Mutations in an antibody Fv designed against an ESAT-6-like protein

Target, ESAT-6-like protein (residues unprefixed): MSGQILVNFQTISQAAQDVRSTANNIRRQLDELEAGVAKIATSWEGQAQEAYRAKQAEWDQRANSMQQTLEAIAKALDSAAQNYQATEQKNASIWGG

Starting Fv (heavy chain H:, light chain L:, each numbered sequentially): VH: QVQLQESGPGLVKPSETLSLTCTVSGYSIISGDYWGWIRQPPGKGLEWIGSILVGGKLLYNPSLKTRVTISVDTSKNQFSLKLSSVTAADTAVYYCARNHRPKSSDGGYGAGAFDIWGQGTMVTVSS VL: QSALTQPPSASGSPGQSVTISCTGTSSNVGLFDDVSWYQQHPGKAPKLMIYEVSKRPSGVPDRFSGSKSGNTASLTVSGLQAEDEADYYCSSKDYKRLWVFGGGTKLTVL

This is the structural model for those sequences.
């Protein structure tokens, strides 16, 4: 028992908010990168276009991986909040009951 | 001043392809903004169809998936919508819009929103 | 079958404040600040009123304000005026960067 951190609703709620802030910042950085690359890509020709196609494929793969990470974070937050809320409702029903 | 104007046929037969063009004036479509199509059936709400970032990704509403094509003609500063295999359910006012991403105070870009819209064009799908 | 839930109607008297809600999930409204609000008068194109939850474009009166708590975004119209009578739509960009709209709220000024 010693050394374990006990988690309560306030701690879960703060952690969920920190994850949401992090996900939002990642989203902003992705959008900025995407806009910058797309703008530069419109001026590429010849061998630069071939290099762009290779970088575009790599960028798409990285963006998809990051989007999957954001999806996992969002689902974990929904699950954690839903489970904790169900526990609080059960406890409130027992006491209020 | 930035202006968007939809053009195309107002009447389309069922099973055919709806085709619309948005002409952008006073602003380059190669700007780093997304350019989108949104529709509104008579008396109903707004539905996002898809968006394009010139030089970048094409994004489509999953409910419309393979029926939607968005293309760009950079020499005419235009982007276009094709919606295939239309039915009466595709009758709507069609809007083009700019998704502008204003720069935040910390030097990054926000997600933006659809800040400038065309006036809309009614497309009726009728036999 | 909107991804974002709005009340179908709202009303208030001139000079009062009205708040319109927009409820999504953690995958859109909850996690991201990609929330915008649009005003649409009959027969007109939508007009952007609020972006990034709470920011106003140039030319939008400061009596329009936005906020978010959890998975619910809110548009508040204070000092209600007759010209505020319109349909209001929220929109959010989800984790896949796909835009979704709310079903709309008809605001009536009594």
């Amino acid at each position: 028992m010693s050394g374990q951190i006990l988690v309560n609703f306030q701690t879960i709620s703060q952690a969920a908010q920190d994850v949401r802030s992090t996900a939002n910042n990642i989203r902003r950085q992705l959008d900025e990168l995407e806009a910058g690359v797309a703008k530069i890509a419109t001026s590429w020709e010849g061998q630069a276009q071939e290099a762009y196609r290779a970088k575009q494929a790599e960028w798409d793969q990285r963006a998809n991986s990051m989007q999957q990470t954001l999806e996992a974070i969002a689902k974990a937050l929904d699950s954690a909040a839903q489970n904790y809320q169900a526990t609080e409702q059960k406890n409130a029903s027992i006491w209020g009951g | 001043q930035v202006q968007l104007q939809e053009s195309g046929p107002g009447l389309v037969k069922p099973s055919e392809t709806l085709s619309l063009t948005c002409t952008v004036s006073g602003y380059s479509i190669i700007s780093g903004d997304y350019w989108g199509w949104i529709r509104q059936p008579p008396g109903k709400g707004l539905e996002w169809i898809g968006s394009i970032l010139v030089g970048g990704k094409l994004l489509y509403n999953p409910s419309l998936k393979t029926r939607v094509t968005i293309s760009v003609d950079t020499s005419k500063n235009q982007f276009s919508l094709k919606l295939s295999s239309v039915t009466a359910a595709d009758t709507a006012v069609y809007y083009c819009a700019r998704n502008h991403r204003p720069k935040s105070s910390d030097g990054g870009y926000g997600a933006g929103a659809f800040d400038i819209w065309g006036q809309g064009t009614m497309v009726t799908v009728s036999s | 079958q909107s991804a974002l839930t709005q009340p179908p109607s709202a009303s208030g008297s001139p000079g009062q404040s009205v708040t319109i809600s927009c409820t999504g999930t953690s995958s859109n409204v909850g996690l991201f600040d990609d929330v915008s609000w649009y005003q649409q008068h009959p027969g007109k194109a939508p007009k952007l009123m609020i972006y990034e939850v709470s920011k106003r474009p140039s030319g939008v009166p400061d009596r329009f304000s936005g906020s978010k708590s959890g998975n619910t975004a809110s548009l508040t119209v204070s000092g209600l005026q007759a010209e505020d009578e319109a349909d209001y739509y929220c929109s959010s960009k989800d984790y896949k960067r796909l835009w979704v709209f709310g079903g709309g709220t008809k605001l009536t000024v009594l």

All structures and effects on binding were computed predictions, not measurements.

1. H:Ile30→Thr in the binder was expected to raise affinity for the target. In CDR-H1, isoleucine had packed against Thr42, whereas the smaller, more polar threonine only grazed Lys39. Elsewhere, H:Tyr34 gained packing with Glu34 and L:Tyr95 with Asn64, while Asn24 exchanged a hydrogen bond to L:Asp33 for one to the L:Leu31 backbone. The benefit may therefore have come from a resettling of the wider interface. This candidate became the template.

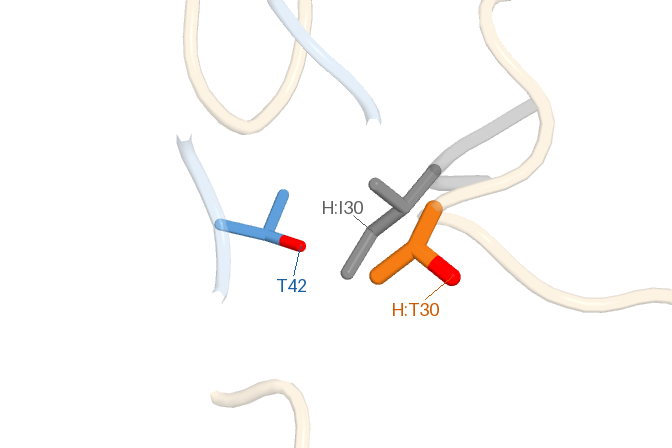
H:Ile30→Thr beside Thr42, with the old side chain in gray, the new one in orange and the target in blue. Each close-up shows one of several predicted models, with close polar atoms joined by dashes; only those that persist from model to model count as bonds in the text.

2. H:Ser31→Glu/H:Gly55→Leu/L:Ser26→His/L:Leu31→Asp was predicted to reduce binding greatly relative to the template. H:Ser31 had brushed Lys39, and the H:Gly55 backbone in CDR-H2 had hydrogen-bonded to Tyr52. In CDR-L1, L:Ser26 had engaged Glu71 and Lys75, and L:Leu31 had rested against Arg20, Ala23 and Glu71. The candidate could not be placed reliably on the target. An aspartate near Glu71 may have been repelled, but no single mutation could be blamed, and none was kept.

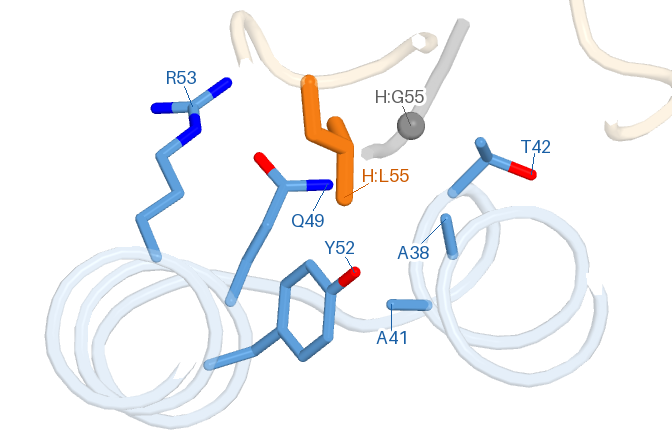
H:Gly55→Leu with target Ala38, Ala41, Thr42, Gln49, Tyr52 and Arg53.

3. H:Gly112→Pro moved predicted binding up from that of the template. This CDR-H3 glycine had made no stable target contact, and proline only skimmed Arg28. Hydrogen bonds appeared from L:Ser27 to Glu71 and from the L:Tyr95 backbone to Arg27. L:Arg97 replaced H:Lys57 as the salt-bridge partner of Glu34, and L:Asp34 lost its bridge to Arg27. Proline restricts the backbone, so it may have acted indirectly by steadying the loop. The mutation was carried forward.

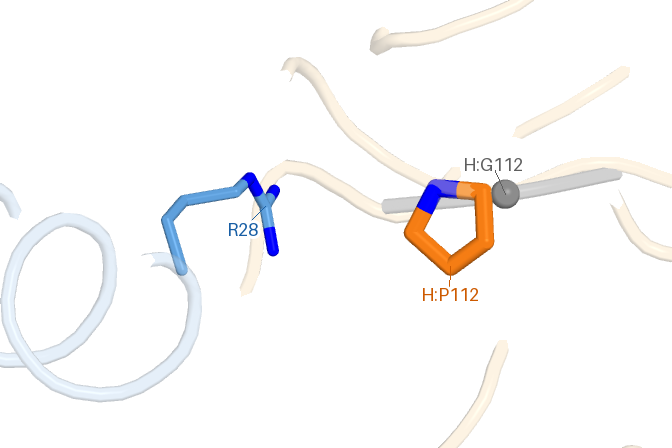
H:Gly112→Pro beside target Arg28.

4. As modelled, L:Leu31→Asn was a large loss for binding. Asparagine kept the backbone hydrogen bond to Asn24 and the contact with Glu71, but traded leucine's packing against Arg20 and Ala23 for a hydrogen bond to Arg20. Nearby, L:Ser26 and L:Ser27 each lost a hydrogen bond to Glu71. The new polar contact apparently could not replace nonpolar packing that helped seat CDR-L1. Leucine was retained.

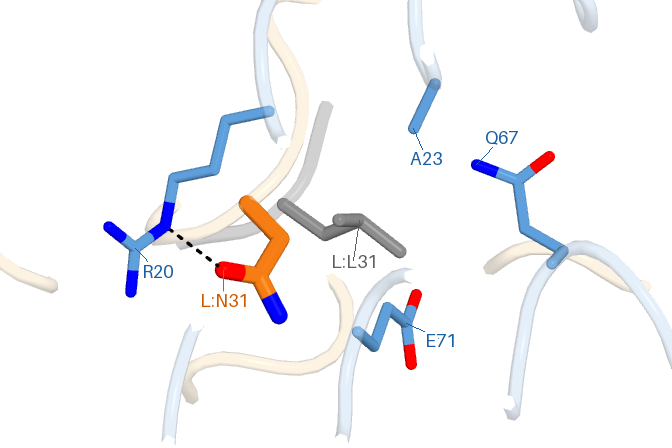
L:Leu31→Asn among target Arg20, Ala23, Gln67 and Glu71.

5. After H:Ser31→Gly/H:Gly110→Ser/L:Leu31→Ile/L:Phe32→Asp, predicted binding to the target was reduced. H:Gly31 lacked serine's backbone hydrogen bond to Lys39, while H:Ser110, like glycine, hardly reached Arg28. L:Ile31 lay against Gln67 and Glu71, giving up Arg20, Ala23 and Asn24. L:Asp32 hydrogen-bonded to Gln67 but lost the ring's packing against Arg27. Displacement of CDR-L1 was a plausible cause, although the four effects were not separable. The template stood.

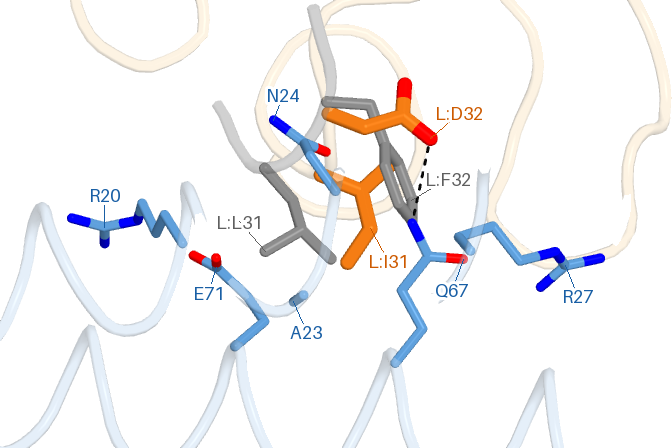
L:Leu31→Ile/L:Phe32→Asp with target Arg20, Ala23, Asn24, Arg27, Gln67 and Glu71.

6. Predicted binding by the H:Gly55→Gln candidate resembled that of the template. Glutamine preserved the backbone hydrogen bond to Tyr52, added packing against Ala38, Ala41 and Thr42, and hydrogen-bonded to Gln49, while L:Leu31 lost contact with Ala23. There was evidently room for a long side chain, but the cost of ordering it may have offset the added contacts. The mutation was not adopted.

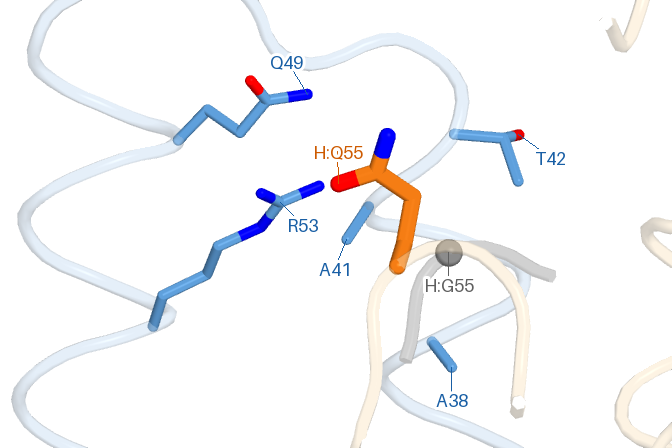
H:Gly55→Gln with target Ala38, Ala41, Thr42, Gln49 and Arg53.

7. H:Ser31→Asp/H:Leu53→Lys/H:Arg101→Ile/L:Ser27→Lys was expected to lower affinity for the target sharply. In the template, H:Leu53 of CDR-H2 lay against Glu34 and Ala38, H:Arg101 of CDR-H3 leaned on Asp31, and H:Ser31 and L:Ser27 hydrogen-bonded to Lys39 and Glu71, respectively. No dependable binding geometry emerged for the candidate. Each mutation altered the charge of a contacting residue, so any of them could have contributed. All four were discarded.

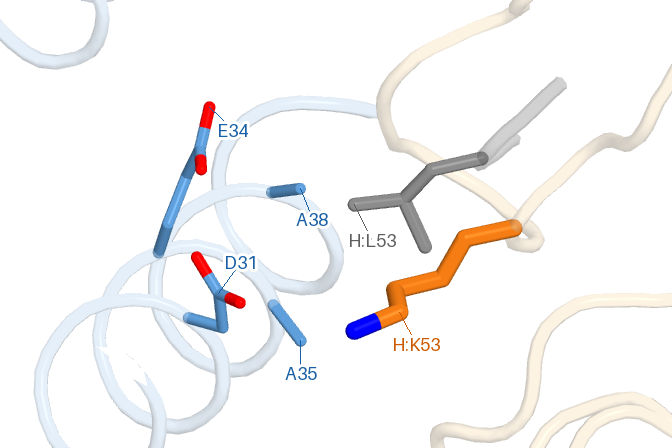
H:Leu53→Lys near target Asp31, Glu34, Ala35 and Ala38.

8. The computed effect of L:Asp34→Asn, relative to the template, was to reduce binding. This CDR-L1 aspartate had formed a salt bridge with Arg28, whereas asparagine, similar in size but neutral, made no lasting target contact. L:Ser27 also lost a hydrogen bond to Glu71, and a new bridge from H:Arg101 to Glu32 did not compensate. The result suggested that Arg28 favored an acidic partner, and aspartate was kept.

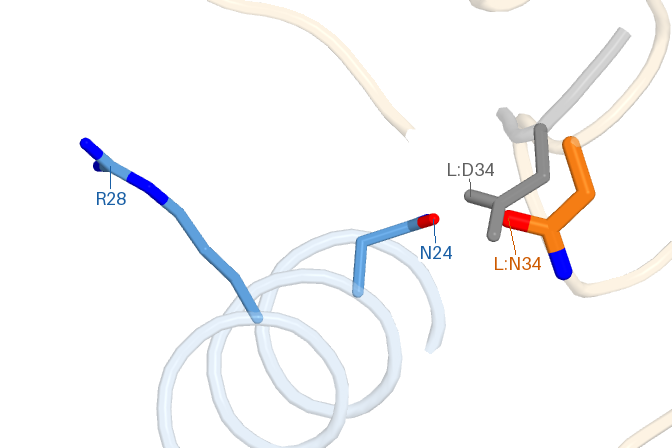
L:Asp34→Asn beside target Asn24 and Arg28.

9. H:Leu53→Tyr sent predicted binding far below that of the template. Leucine had fitted against Glu34 and Ala38, but with tyrosine the complex could no longer be modelled with confidence. The larger, rigid ring probably could not be accommodated so close to the target helix, though there were no reliable new contacts to confirm this. The template was unchanged.

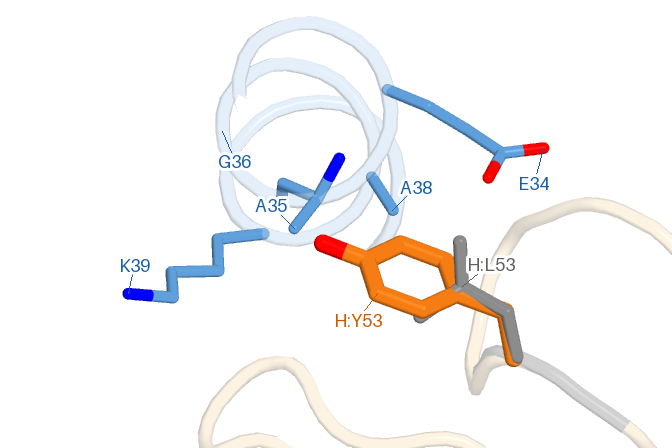
H:Leu53→Tyr laid onto the template's pose, with target Glu34, Ala35, Gly36, Ala38 and Lys39.

10. Judged by the prediction, H:Tyr109→Phe was of little consequence for binding. Either ring at this CDR-H3 position packed against Glu32, which implied that the tyrosine hydroxyl contributed little. A hydrogen bond between L:Tyr95 and Gln68 disappeared without evident cost. Tyrosine remained in the template.

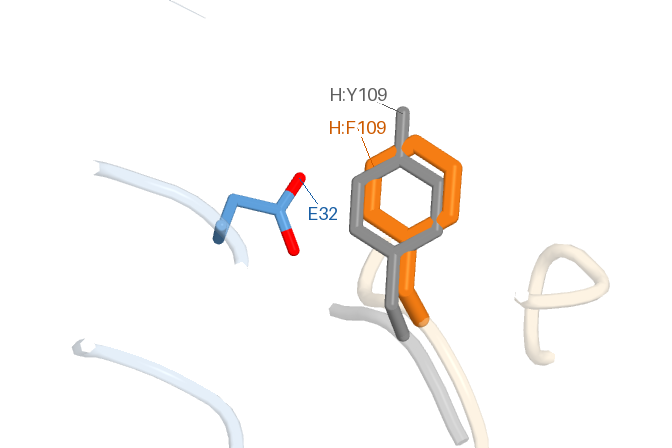
H:Tyr109→Phe beside target Glu32.

11. After H:Gly55→Glu, modelled binding to the target was essentially unchanged. Like glutamine, glutamate kept the backbone bond to Tyr52 and reached Ala38, Ala41, Thr42 and Gln49. It also formed a salt bridge with Arg53, while H:Ser31 lost its backbone bond to Lys39. That loss, or the cost of desolvating a carboxylate, may have cancelled any benefit. Glycine was retained.

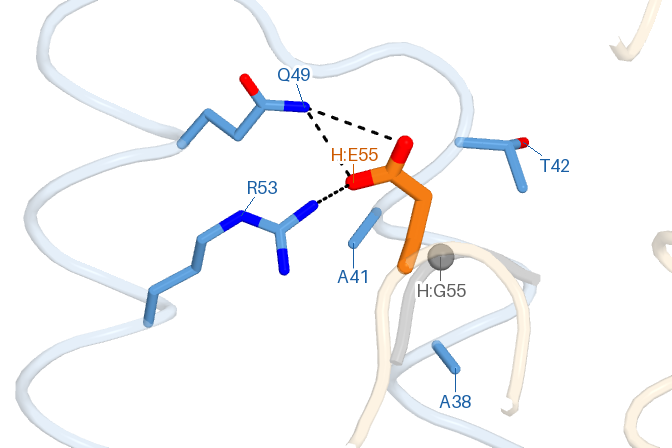
H:Gly55→Glu with target Ala38, Ala41, Thr42, Gln49 and Arg53.

12. Computed binding by the L:Arg97→Gly candidate was close to that of the template. This CDR-L3 arginine had bridged to Glu34 and Asp60, but had also pressed against the like-charged Arg27. Glycine gave up all three contacts, while H:Lys57 regained its bridge to Glu34 and L:Phe32 gained packing with Ala23 and Asn24. These gains and the relief of repulsion may have balanced the losses. The mutation was not carried forward.

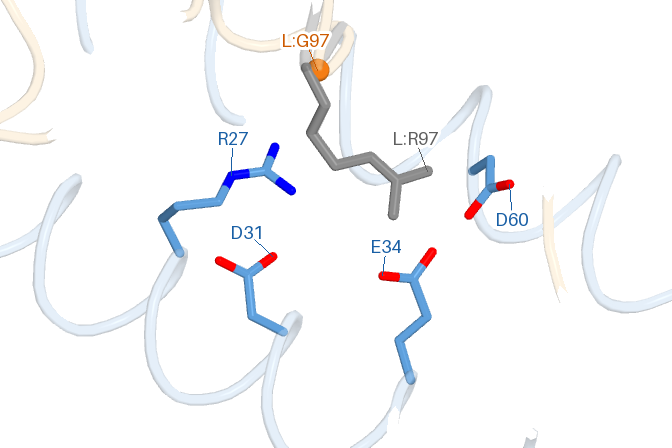
L:Arg97→Gly among target Arg27, Asp31, Glu34 and Asp60.

13. H:Gly110→Leu was expected to leave affinity for the target intact. Despite its bulk, leucine made only the same glancing contact with Arg28 as glycine, and the L:Tyr95 hydrogen bond to Gln68 was lost. This CDR-H3 position appeared to offer a side chain little target surface to cover. The template was kept.

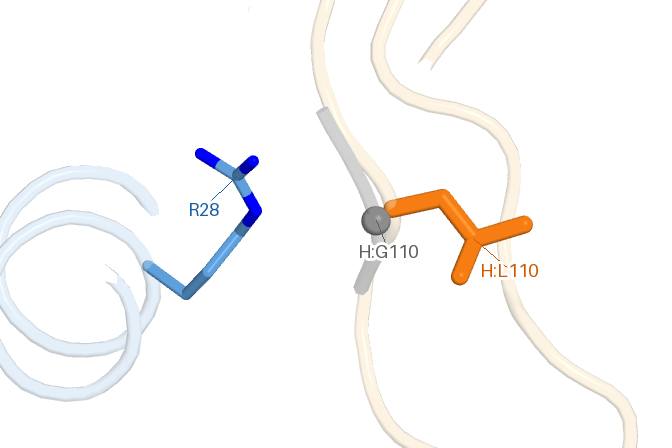
H:Gly110→Leu beside target Arg28.

14. L:Lys96→Leu did essentially nothing to predicted binding relative to the template. In CDR-L3, lysine had scarcely met Asn64, whereas leucine packed against it, and L:Ser27 lost a hydrogen bond to Glu71. The positive charge seemed dispensable, and nonpolar contact with a polar amide probably offered little in return. Lysine stayed in place.

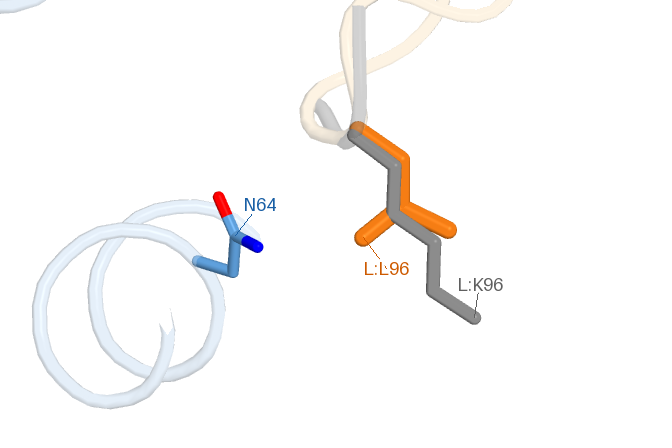
L:Lys96→Leu beside target Asn64.

15. With H:Asn99→Ser/H:Ala111→Leu/L:Phe32→Leu/L:Trp99→Thr, predicted binding rose above that of the template. H:Leu111 in CDR-H3 packed against Arg27 and Arg28, where alanine had only grazed Arg28. L:Leu32 kept phenylalanine's contact with Arg27 and exchanged Gln67 for Ala23 and Asn24. Position 99 of neither chain held a stable target contact before or after. H:Lys57 took over the Glu34 salt bridge from L:Arg97, and L:Asp34 lost its bridge to Arg28, which in this candidate paired with L:Glu52. Leucine packing along the arginines' aliphatic stems may have helped, but no mutation could be credited individually. All four entered the template.

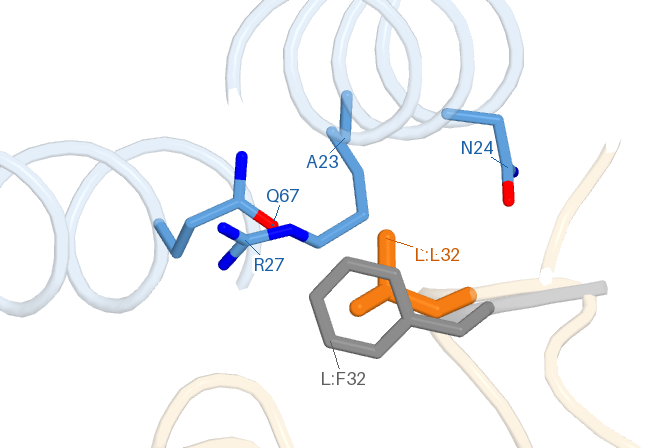
L:Phe32→Leu with target Ala23, Asn24, Arg27 and Gln67.

16. In the prediction, L:Leu31→Tyr was a loss for binding. Tyrosine lay against Gln67 and Glu71, as isoleucine had, and relinquished leucine's contacts with Arg20, Ala23 and Asn24. L:Ser26 and L:Ser27 again lost hydrogen bonds to Glu71. Together with the earlier substitutions, this suggested that the site depended on leucine's shape as well as its nonpolar character. The mutation was rejected.

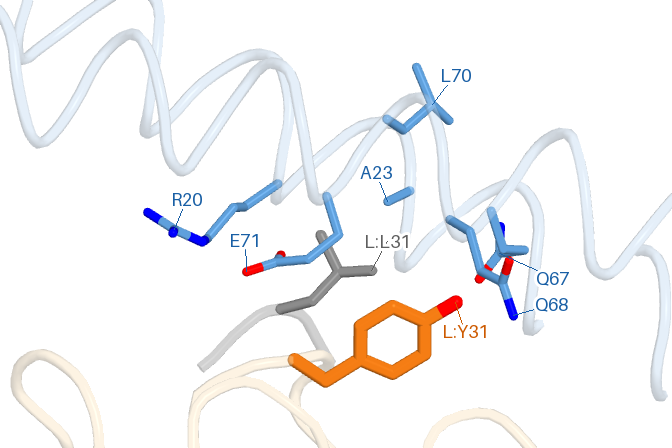
L:Leu31→Tyr among target Arg20, Ala23, Gln67, Gln68, Leu70 and Glu71.

The best design overall was candidate 15, which carried H:Ile30→Thr/H:Asn99→Ser/H:Ala111→Leu/H:Gly112→Pro/L:Phe32→Leu/L:Trp99→Thr. It was predicted to bind far better than the starting Fv, and its interface was modelled with confidence.

Its sequence was: VH: QVQLQESGPGLVKPSETLSLTCTVSGYSITSGDYWGWIRQPPGKGLEWIGSILVGGKLLYNPSLKTRVTISVDTSKNQFSLKLSSVTAADTAVYYCARSHRPKSSDGGYGLPAFDIWGQGTMVTVSS VL: QSALTQPPSASGSPGQSVTISCTGTSSNVGLLDDVSWYQQHPGKAPKLMIYEVSKRPSGVPDRFSGSKSGNTASLTVSGLQAEDEADYYCSSKDYKRLTVFGGGTKLTVL

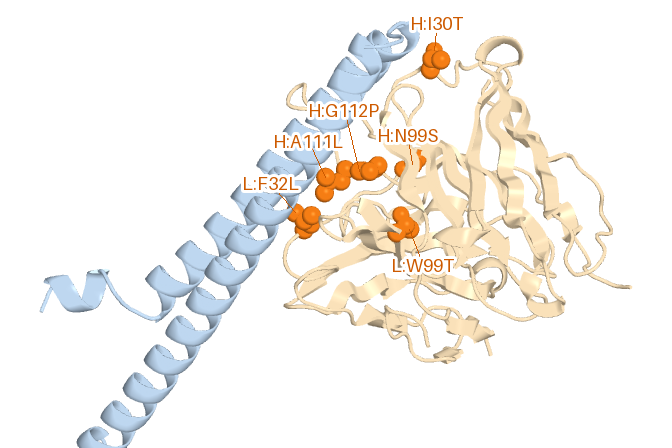
The whole final complex, with the target in pale blue, the binder in pale orange and side chains that differ from the start as orange spheres.

Taken together, the predictions favored leucine-sized nonpolar side chains set against the target's helices. The evidence was clearest for L:Leu31, on Arg20, Ala23 and Glu71, and for H:Leu53, on Glu34 and Ala38. L:Leu32 and H:Leu111 extended this packing across Ala23, Asn24, Arg27 and Arg28, although they were tested only within a group. Threonine at H:30 and proline at H:112 were each favored despite minimal target contact, presumably through effects on loop shape or placement.

Around the leucines, the preferred design matched the target's charges, with an acidic partner for Arg28 (L:Asp34 earlier, L:Glu52 finally) and the basic H:Lys57 for Glu34 and Asp60. Hydrogen bonds joined L:Ser26 and L:Ser27 to Glu71 and H:Tyr34 to Glu34, while the L:Tyr95 side chain covered Asn64, Gln67 and Gln68. Added contacts at H:55 or L:96 and added bulk at H:110 brought no predicted gain. The predictions argued against a small polar or aromatic residue at L:31, an aromatic ring at H:53, neutralizing the acid paired with Arg28, and changing several interface charges at once.